The site on this bacterial RES family NAD+ phosphorylase poses a problem of mixed chemistry. It presents positively charged lysines, a nonpolar patch of leucine and proline, and a polar stretch with accessible backbone, all of which a 79-residue minibinder must accommodate at once. Every structure and every effect on binding described here comes from computation, not from experiment.

Target sequence: MASIAKALQFVSLRCPSSLPRLMVQVWRLVKEKYAESAFSGDGARQAGGRFNSPGQPVVYTSESLALAELEILVHLPTSHLLDTYAAFRASLPETSVESLDREALPDDWRANPVPRGVQAVGDEWLQSGRSLALRVPSAVVPAEANVLVNPEHSDIEAVEVDGPFNPEADDRLL

Starting binder: ELERHKAILVELKASGGKAFTREEMVKLWMEADDQVDDYQALVFKTKDDQALADLYQFAKDAKAAEEAIRQYLFILLRQ

In silico complex, binder last:
């Protein structure tokens, strides 16, 4: 006879659809004037980013609010300007997030101006349409990750967005 | 508008920032940053190859002006 512990494992294995779905949360800060289009990807479409050339929309998010703030702060003259930004939190299925193979990046991937070869990596991902999101390393904090979201991906409806929130940056940051 | 931001840079350098309050300098930076957005959007929308080279140069100049104002303000605000 199976023990009660074995019976609980057996029930869990027989009903996998009752298991919690694994979600990842990501964060994005935008200027307040863009809050209604925070997940359109228009900024990156127009200007490009580290992982995309201009032309196709993509949304840059970070795996933590702290990283999202740092990604903005490196471009601001004072941290008080974070109060003119709106923060958004998005949830998406873990299975929808592809991780970039770090070995696919050229050695100079953190350089400024952004190397074309780094942009080409993200361009290939966008053109392929193979995943809703791509986890990439942060040039600001390389041990941590940003998450690119393709707003034109067929699974975009799986993204759940909360916000806006006030970032409330501490005055001592800058 | 780009000419205005270039003139602001000259005045900032000449005065060491004394012509502007802290709030005015932050506002000037925000306006320069918005101008970068505007030129980048205009470059993206332009289809005429003959006009595009000049417009690309304007976008580069706008970005350079924004960066110069930001760095100057960063130094002044940290004092």
């Amino acid at each position: 006879m199976a023990s009660i512990a074995k019976a609980l494992q057996f029930v869990s294995l027989r009903c996998p659809s009752s298991l919690p779905r694994l979600m990842v949360q990501v964060w994005r800060l935008v200027k307040e004037k863009y809050a209604e289009s925070a997940f359109s990807g228009d900024g990156a479409r127009q200007a490009g980013g580290r992982f995309n050339s201009p032309g196709q929309p993509v949304v840059y998010t970070s795996e933590s609010l702290a990283l999202a703030e740092l990604e903005i702060l490196v471009h601001l003259p004072t941290s008080h300007l974070l109060d003119t930004y709106a923060a958004f939190r998005a949830s998406l299925p873990e299975t929808s997030v592809e991780s970039l193979d770090r070995e696919a990046l050229p050695d100079d991937w953190r350089a400024n101006p952004v190397p074309r070869g780094v942009q080409a990596v993200g361009d290939e991902w966008l053109q392929s349409g193979r995943s809703l999101a791509l986890r990439v390393p942060s040039a600001v904090v390389p041990a941590e990750a940003n998450v690119l979201v393709n707003p034109e991906h067929s699974d975009i409806e799986a993204v759940e967005v909360d916000g806006p929130f006030n970032p409330e940056a501490d005055d001592r940051l800058l | 508008e780009l000419e205005r931001h270039k003139a602001i840079l000259v005045e900032l350098k000449a005065s060491g920032g004394k012509a502007f309050t802290r709030e005015e300098m932050v506002k000037l930076w925000m306006e320069a940053d918005d101008q970068v957005d505007d030129y980048q959007a205009l470059v993206f929308k332009t289809k005429d190859d003959q006009a595009l080279a000049d417009l690309y140069q304007f976008a580069k100049d706008a970005k350079a002006a924004e960066e110069a104002i930001r760095q100057y303000l960063f130094i002044l605000l940290r004092q």

In the starting model, binder helix 2 lays Val26, Trp29 and Met30 against target Leu81, directs Asp33, Asp34 and Asp37 toward target Lys31, and rests Phe44 near target Arg45. Helix 3 contributes Arg70 and Arg78. Each mutant is made from, and compared with, the best design so far, called the template.

## Mutant 1: M30A/F44H

Carrying M30A/F44H, the binder is predicted to bind less readily. In the template, Met30 covers target Leu81, and Phe44 lies against target Arg45, Gln46 and Gly55. The mutant cannot be placed reliably. A shorter alanine and a more polar histidine could each sacrifice nonpolar burial, so both remain suspects.

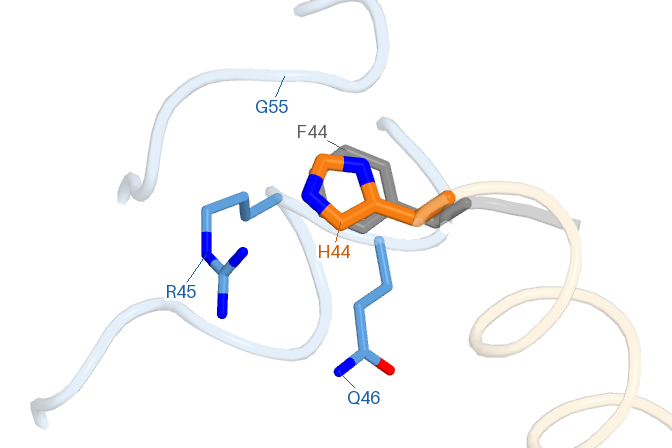
F44H overlaid on the template's pose near target Arg45, Gln46 and Gly55, with the old side chain gray, the new one orange and target residues blue. Dashes in these pictures mark polar contacts in a single prediction; a bond that most other predictions lack is treated as absent in the text.

## Mutant 2: A41I/R78D

With A41I/R78D, computed binding comes out weaker. Binder Ala41 only grazes target Gln46, while Arg78 hydrogen-bonds to the backbone of target Leu174. No dependable pose emerges. Isoleucine may crowd the interface, or aspartate, which cannot donate that hydrogen bond, may bring an unfavorable charge.

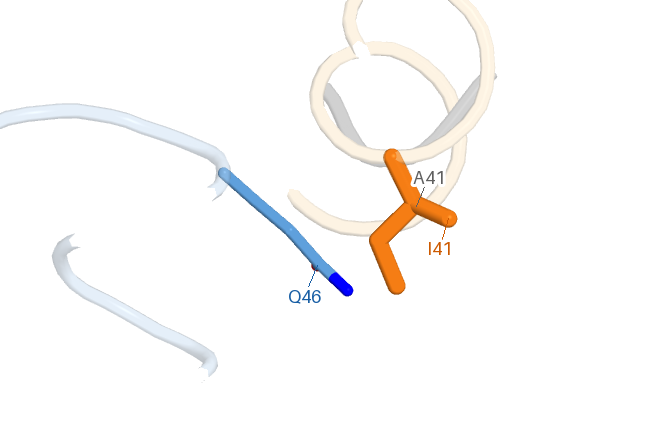
A41I overlaid on the template's pose beside target Gln46.

## Mutant 3: D34K/L73A

Following D34K/L73A, the binder is expected to bind more weakly. Its Asp34 forms salt bridges with target Lys31 and Lys33, whereas its Leu73 merely brushes target Pro77. The mutant's placement is uncertain, but setting a lysine opposite other lysines suggests repulsion as the likelier cause.

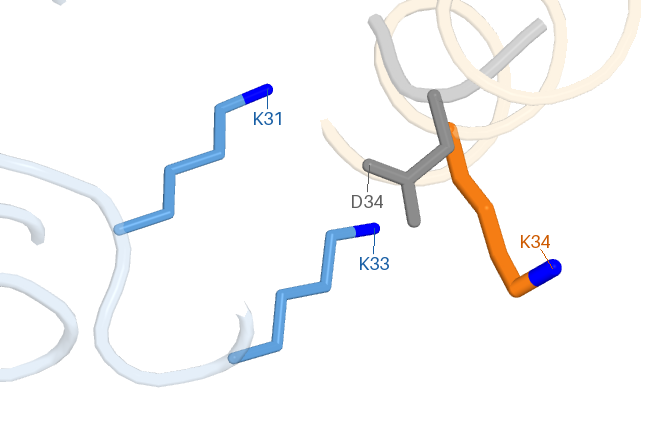
D34K with target Lys31 and Lys33.

## Mutant 4: D37E/R78V

D37E/R78V is neutral for predicted binding, and the template stays. Glutamate retains the charge with which binder Asp37 pairs with target Lys31 and might still reach target Tyr34. Valine cannot reproduce the hydrogen bond from Arg78 to target Leu174, which hints that this bond is dispensable, although the mutant's pose is too uncertain to confirm it.

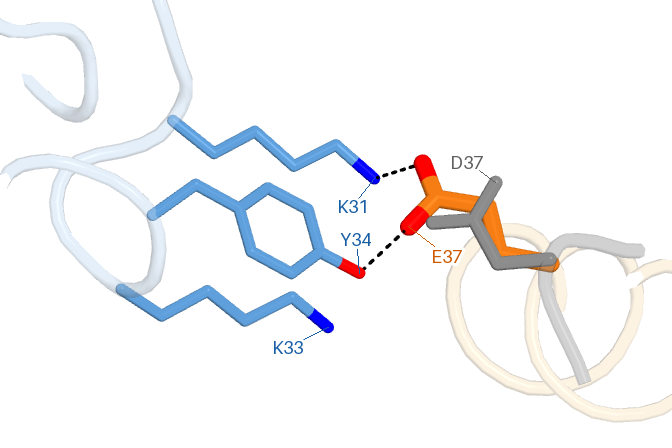
D37E with target Lys31, Lys33 and Tyr34.

## Mutant 5: Q40K/L77K

For Q40K/L77K, the predicted affinity holds steady. Binder Gln40 only skims target Gln46 and Ala47, as binder Leu77 does target Pro77 and Thr78. The new Lys40 rests on Ala47, and Lys77 lies against target Leu174 and hydrogen-bonds to its backbone. These added contacts bring no net benefit, and neither change is kept.

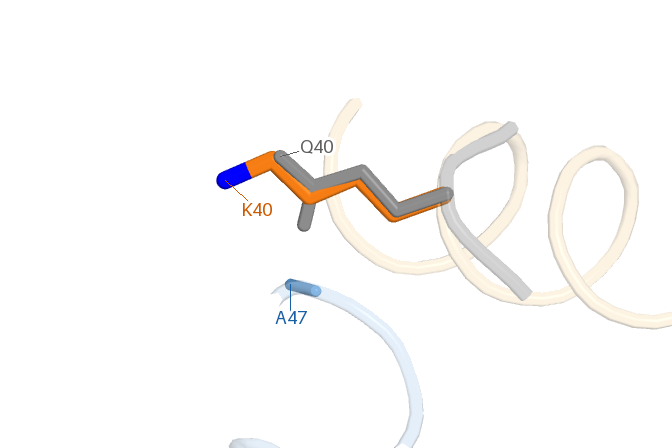
Q40K beside target Ala47.

## Mutant 6: R70A/L73F

Bearing R70A/L73F, the binder is expected to engage the target less readily. Its Arg70 lies along target His75 and Leu76, a contact alanine is probably too short to maintain. Phenylalanine also adds bulk at binder position 73, near target Pro77. Without a trustworthy pose, lost packing cannot be distinguished from crowding.

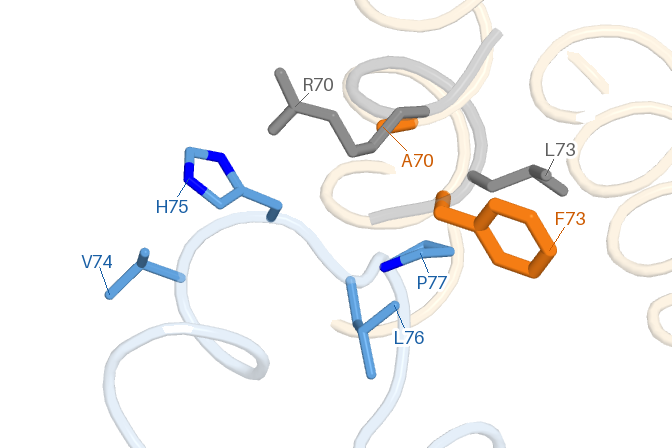
R70A/L73F with target Val74, His75, Leu76 and Pro77.

## Mutant 7: D34E/A41T

With D34E/A41T, modelled binding comes out about equal to the template's, and the changes are dropped. Glutamate preserves the negative charge facing target Lys31 and Lys33, while threonine adds modest bulk near target Gln46. The pose is unresolved, but comparison with D34K suggests that charge matters more than length at binder position 34.

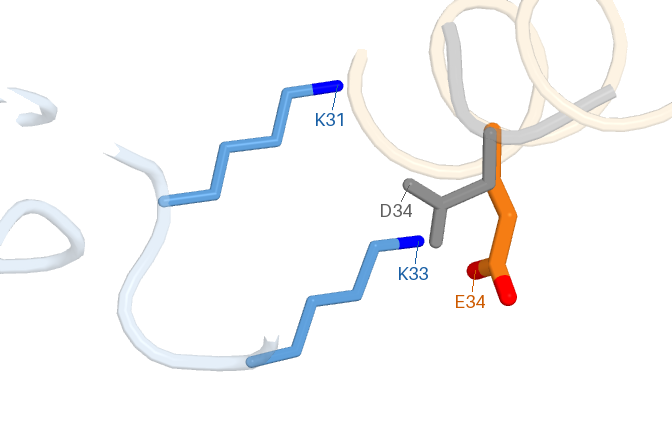
D34E with target Lys31 and Lys33.

## Mutant 8: F44K/F74Y

Following F44K/F74Y, predicted binding is weaker, and the model settles on no reliable pose. Lysine replaces the ring of binder Phe44 with a positive charge near target Arg45, plausibly a poor exchange. Binder Phe74 has no persistent target contact in this template, yet its new hydroxyl cannot be ruled out as a cause.

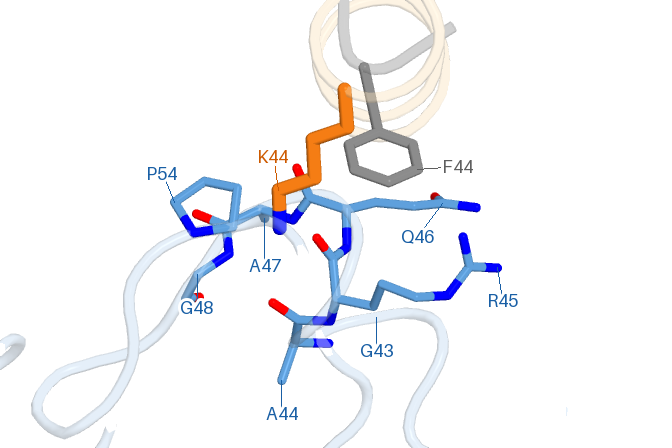
F44K overlaid on the template's pose near target Arg45, Gln46, Ala47 and Pro54.

## Mutant 9: A7K/L73A

A7K/L73A is a large predicted gain for binding and becomes the template. Binder position 7, in helix 1, makes no lasting target contact before or after, and Ala73 gives up leucine's faint contact with target Pro77. The new packing appears next door, where binder Phe74 settles onto target His75, Leu76 and Pro77, while Asp37 loses its hydrogen bond to target Tyr34.

Trimming the leucine may let helix 3 seat more closely, although a contribution from Lys7 cannot be excluded. That L73A also occurs in mutant 3 strengthens the suspicion against D34K there.

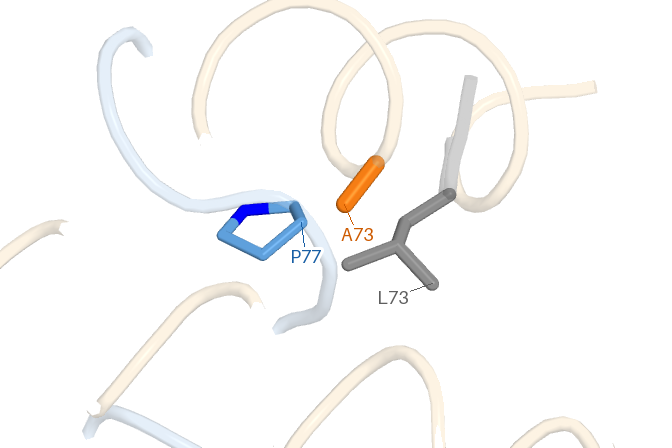
L73A beside target Pro77.

## Mutant 10: D37Y/R78L

For D37Y/R78L, the computed affinity declines sharply. In the new template, binder Arg78 hydrogen-bonds to the backbone of target Leu73 and Leu76 and leans on Pro77. Leucine cannot supply those bonds, and tyrosine removes the charge that pairs binder Asp37 with target Lys31. Either loss could matter, and no credible pose is obtained.

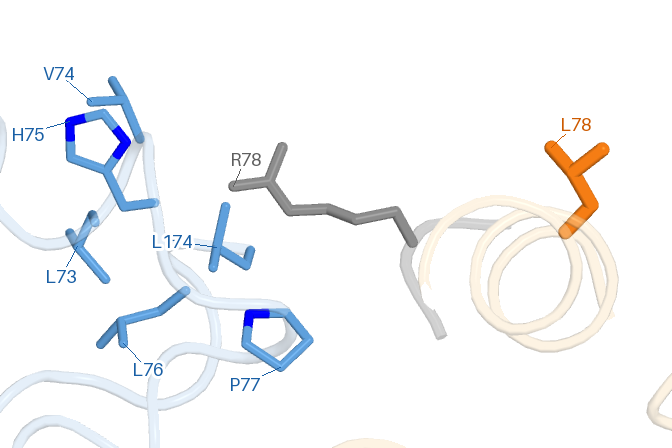
R78L overlaid on the template's pose near target Leu73, Leu76, Pro77 and Leu174.

## Mutant 11: R22H/R78P

With R22H/R78P in place, the binder is predicted to bind far less readily, and its position is ill defined. Binder Arg22 has only a marginal contact with target Thr78, so suspicion falls mainly on position 78. Proline offers no donor for the target backbone and may also distort the end of helix 3.

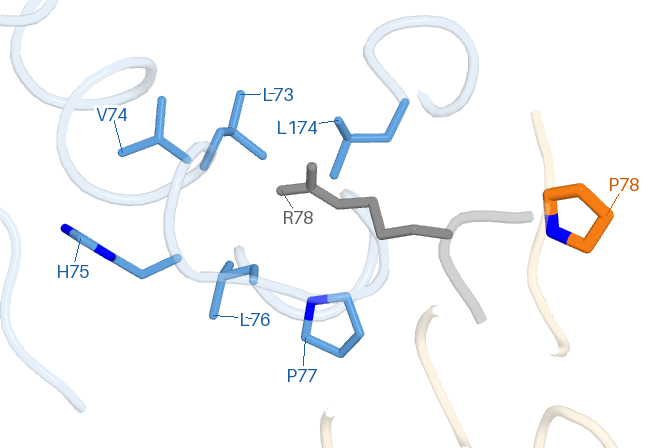
R78P overlaid on the template's pose near target Leu73, Leu76, Pro77 and Leu174.

## Mutant 12: K45E/D49N

With K45E/D49N, predicted binding comes out much stronger, and this mutant becomes the template. Neither original residue holds a steady target contact. Afterward, binder Glu45 just reaches target Arg45, while Asn49, in a loop, remains uninvolved. Elsewhere, binder Asp37 regains its hydrogen bond to target Tyr34, and Gln40 bonds to the backbone of target Gln46 and rests on Ala47.

Reversing a positive charge near an arginine may allow helix 2 to approach more closely, but the two changes are not tested apart.

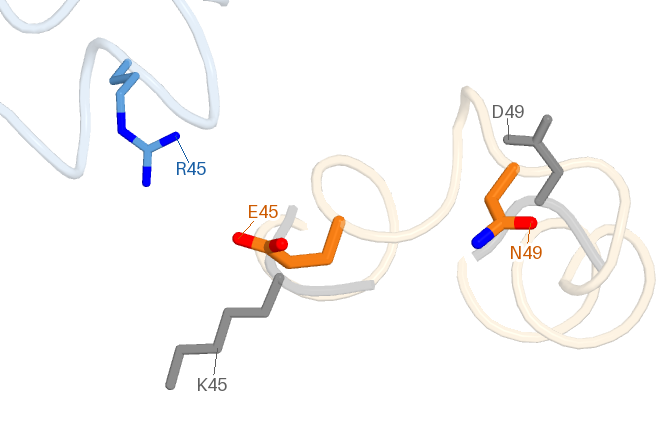
K45E/D49N with target Arg45.

## Mutant 13: V26T/I69L

Following V26T/I69L, the binder is expected to bind much more weakly, with no well-defined pose. Threonine resembles valine in shape but brings a hydroxyl to the nonpolar contact between binder Val26 and target Leu81. Binder Ile69 has no regular target contact, though replacing it could disturb the binder's own packing.

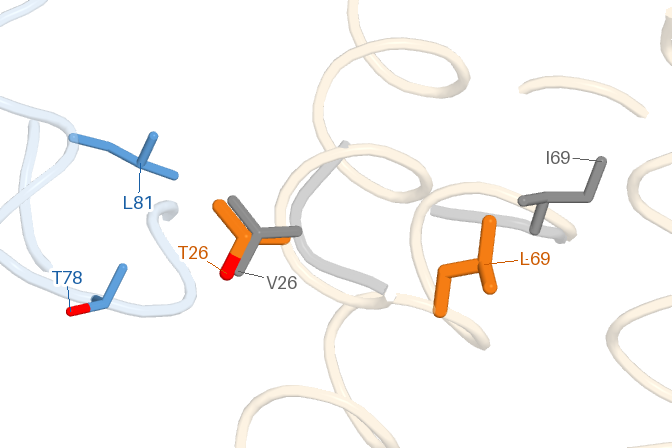
V26T/I69L with target Thr78 and Leu81.

## Mutant 14: V26T/F58K

V26T/F58K is a large loss for modelled binding. Binder Thr26 still sits against target Leu81, and position 58 stays out of contact, so the contacts alone do not explain the result. A second steep decline with V26T suggests a cost for burying its hydroxyl, although losing Phe58 could also destabilize the binder.

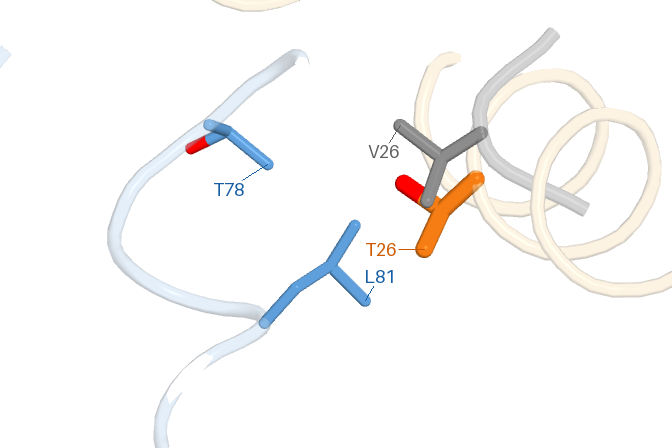
V26T with target Thr78 and Leu81.

## Mutant 15: M30W/R78I

For M30W/R78I, the predicted affinity falls steeply. Binder Trp30 only grazes target Leu81 and Thr84, despite being larger than the methionine that covered Leu81. Ile78 rests on target Pro77 but forfeits the backbone hydrogen bonds to target Leu73 and Leu76, and binder Phe74 loses contact with target His75. Both changes plausibly loosen the fit.

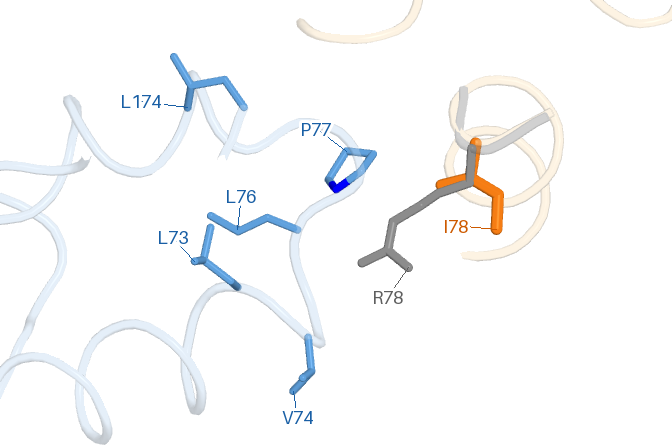
R78I with target Leu73, Leu76, Pro77 and Leu174.

## What the predictions favor

The best design is mutant 12, which carries A7K/K45E/D49N/L73A. It has a confidently modelled interface and is predicted to bind far better than the starting binder.

Final binder: ELERHKKILVELKASGGKAFTREEMVKLWMEADDQVDDYQALVFETKDNQALADLYQFAKDAKAAEEAIRQYAFILLRQ

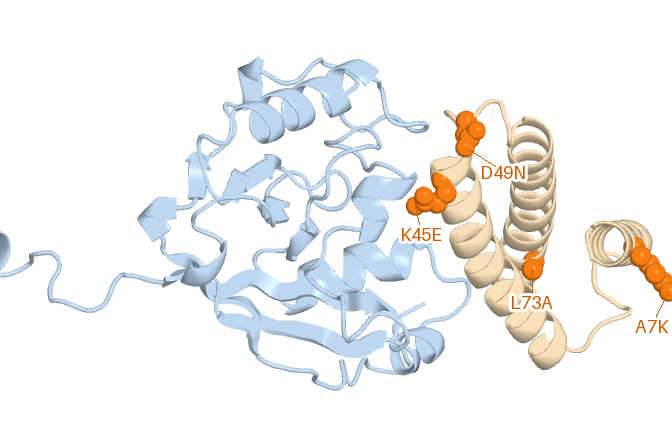
The final complex, with the target pale blue, the binder pale orange and side chains that differ from the start as orange spheres.

On binder helix 2, the predictions favor nonpolar Val26, Trp29 and Met30 around target Leu81, and acidic residues at 33, 34 and 37 facing target Lys31, with Asp34 also reaching Lys33. Farther along, Gln40 bonds to the backbone of target Gln46, and aromatic Phe44 covers target Arg45, Gln46, Pro54 and Gly55, with an acid rather than a lysine at binder position 45.

On helix 3, they favor a small residue at 73, with Phe74 and Leu77 against target Pro77, and Arg78 donating hydrogen bonds to the backbone of target Leu73 and Leu76. Valine appears tolerated at 78 in the starting design, but every replacement tried after those bonds form accompanies a large predicted loss.

Because all changes come in pairs, the cautions are inferences. The predictions argue against positive charge at binder positions 34 and 44, polarity at 26, much smaller or larger side chains at 30, loss of the acid at 37, and removal of Arg78 from the final interface.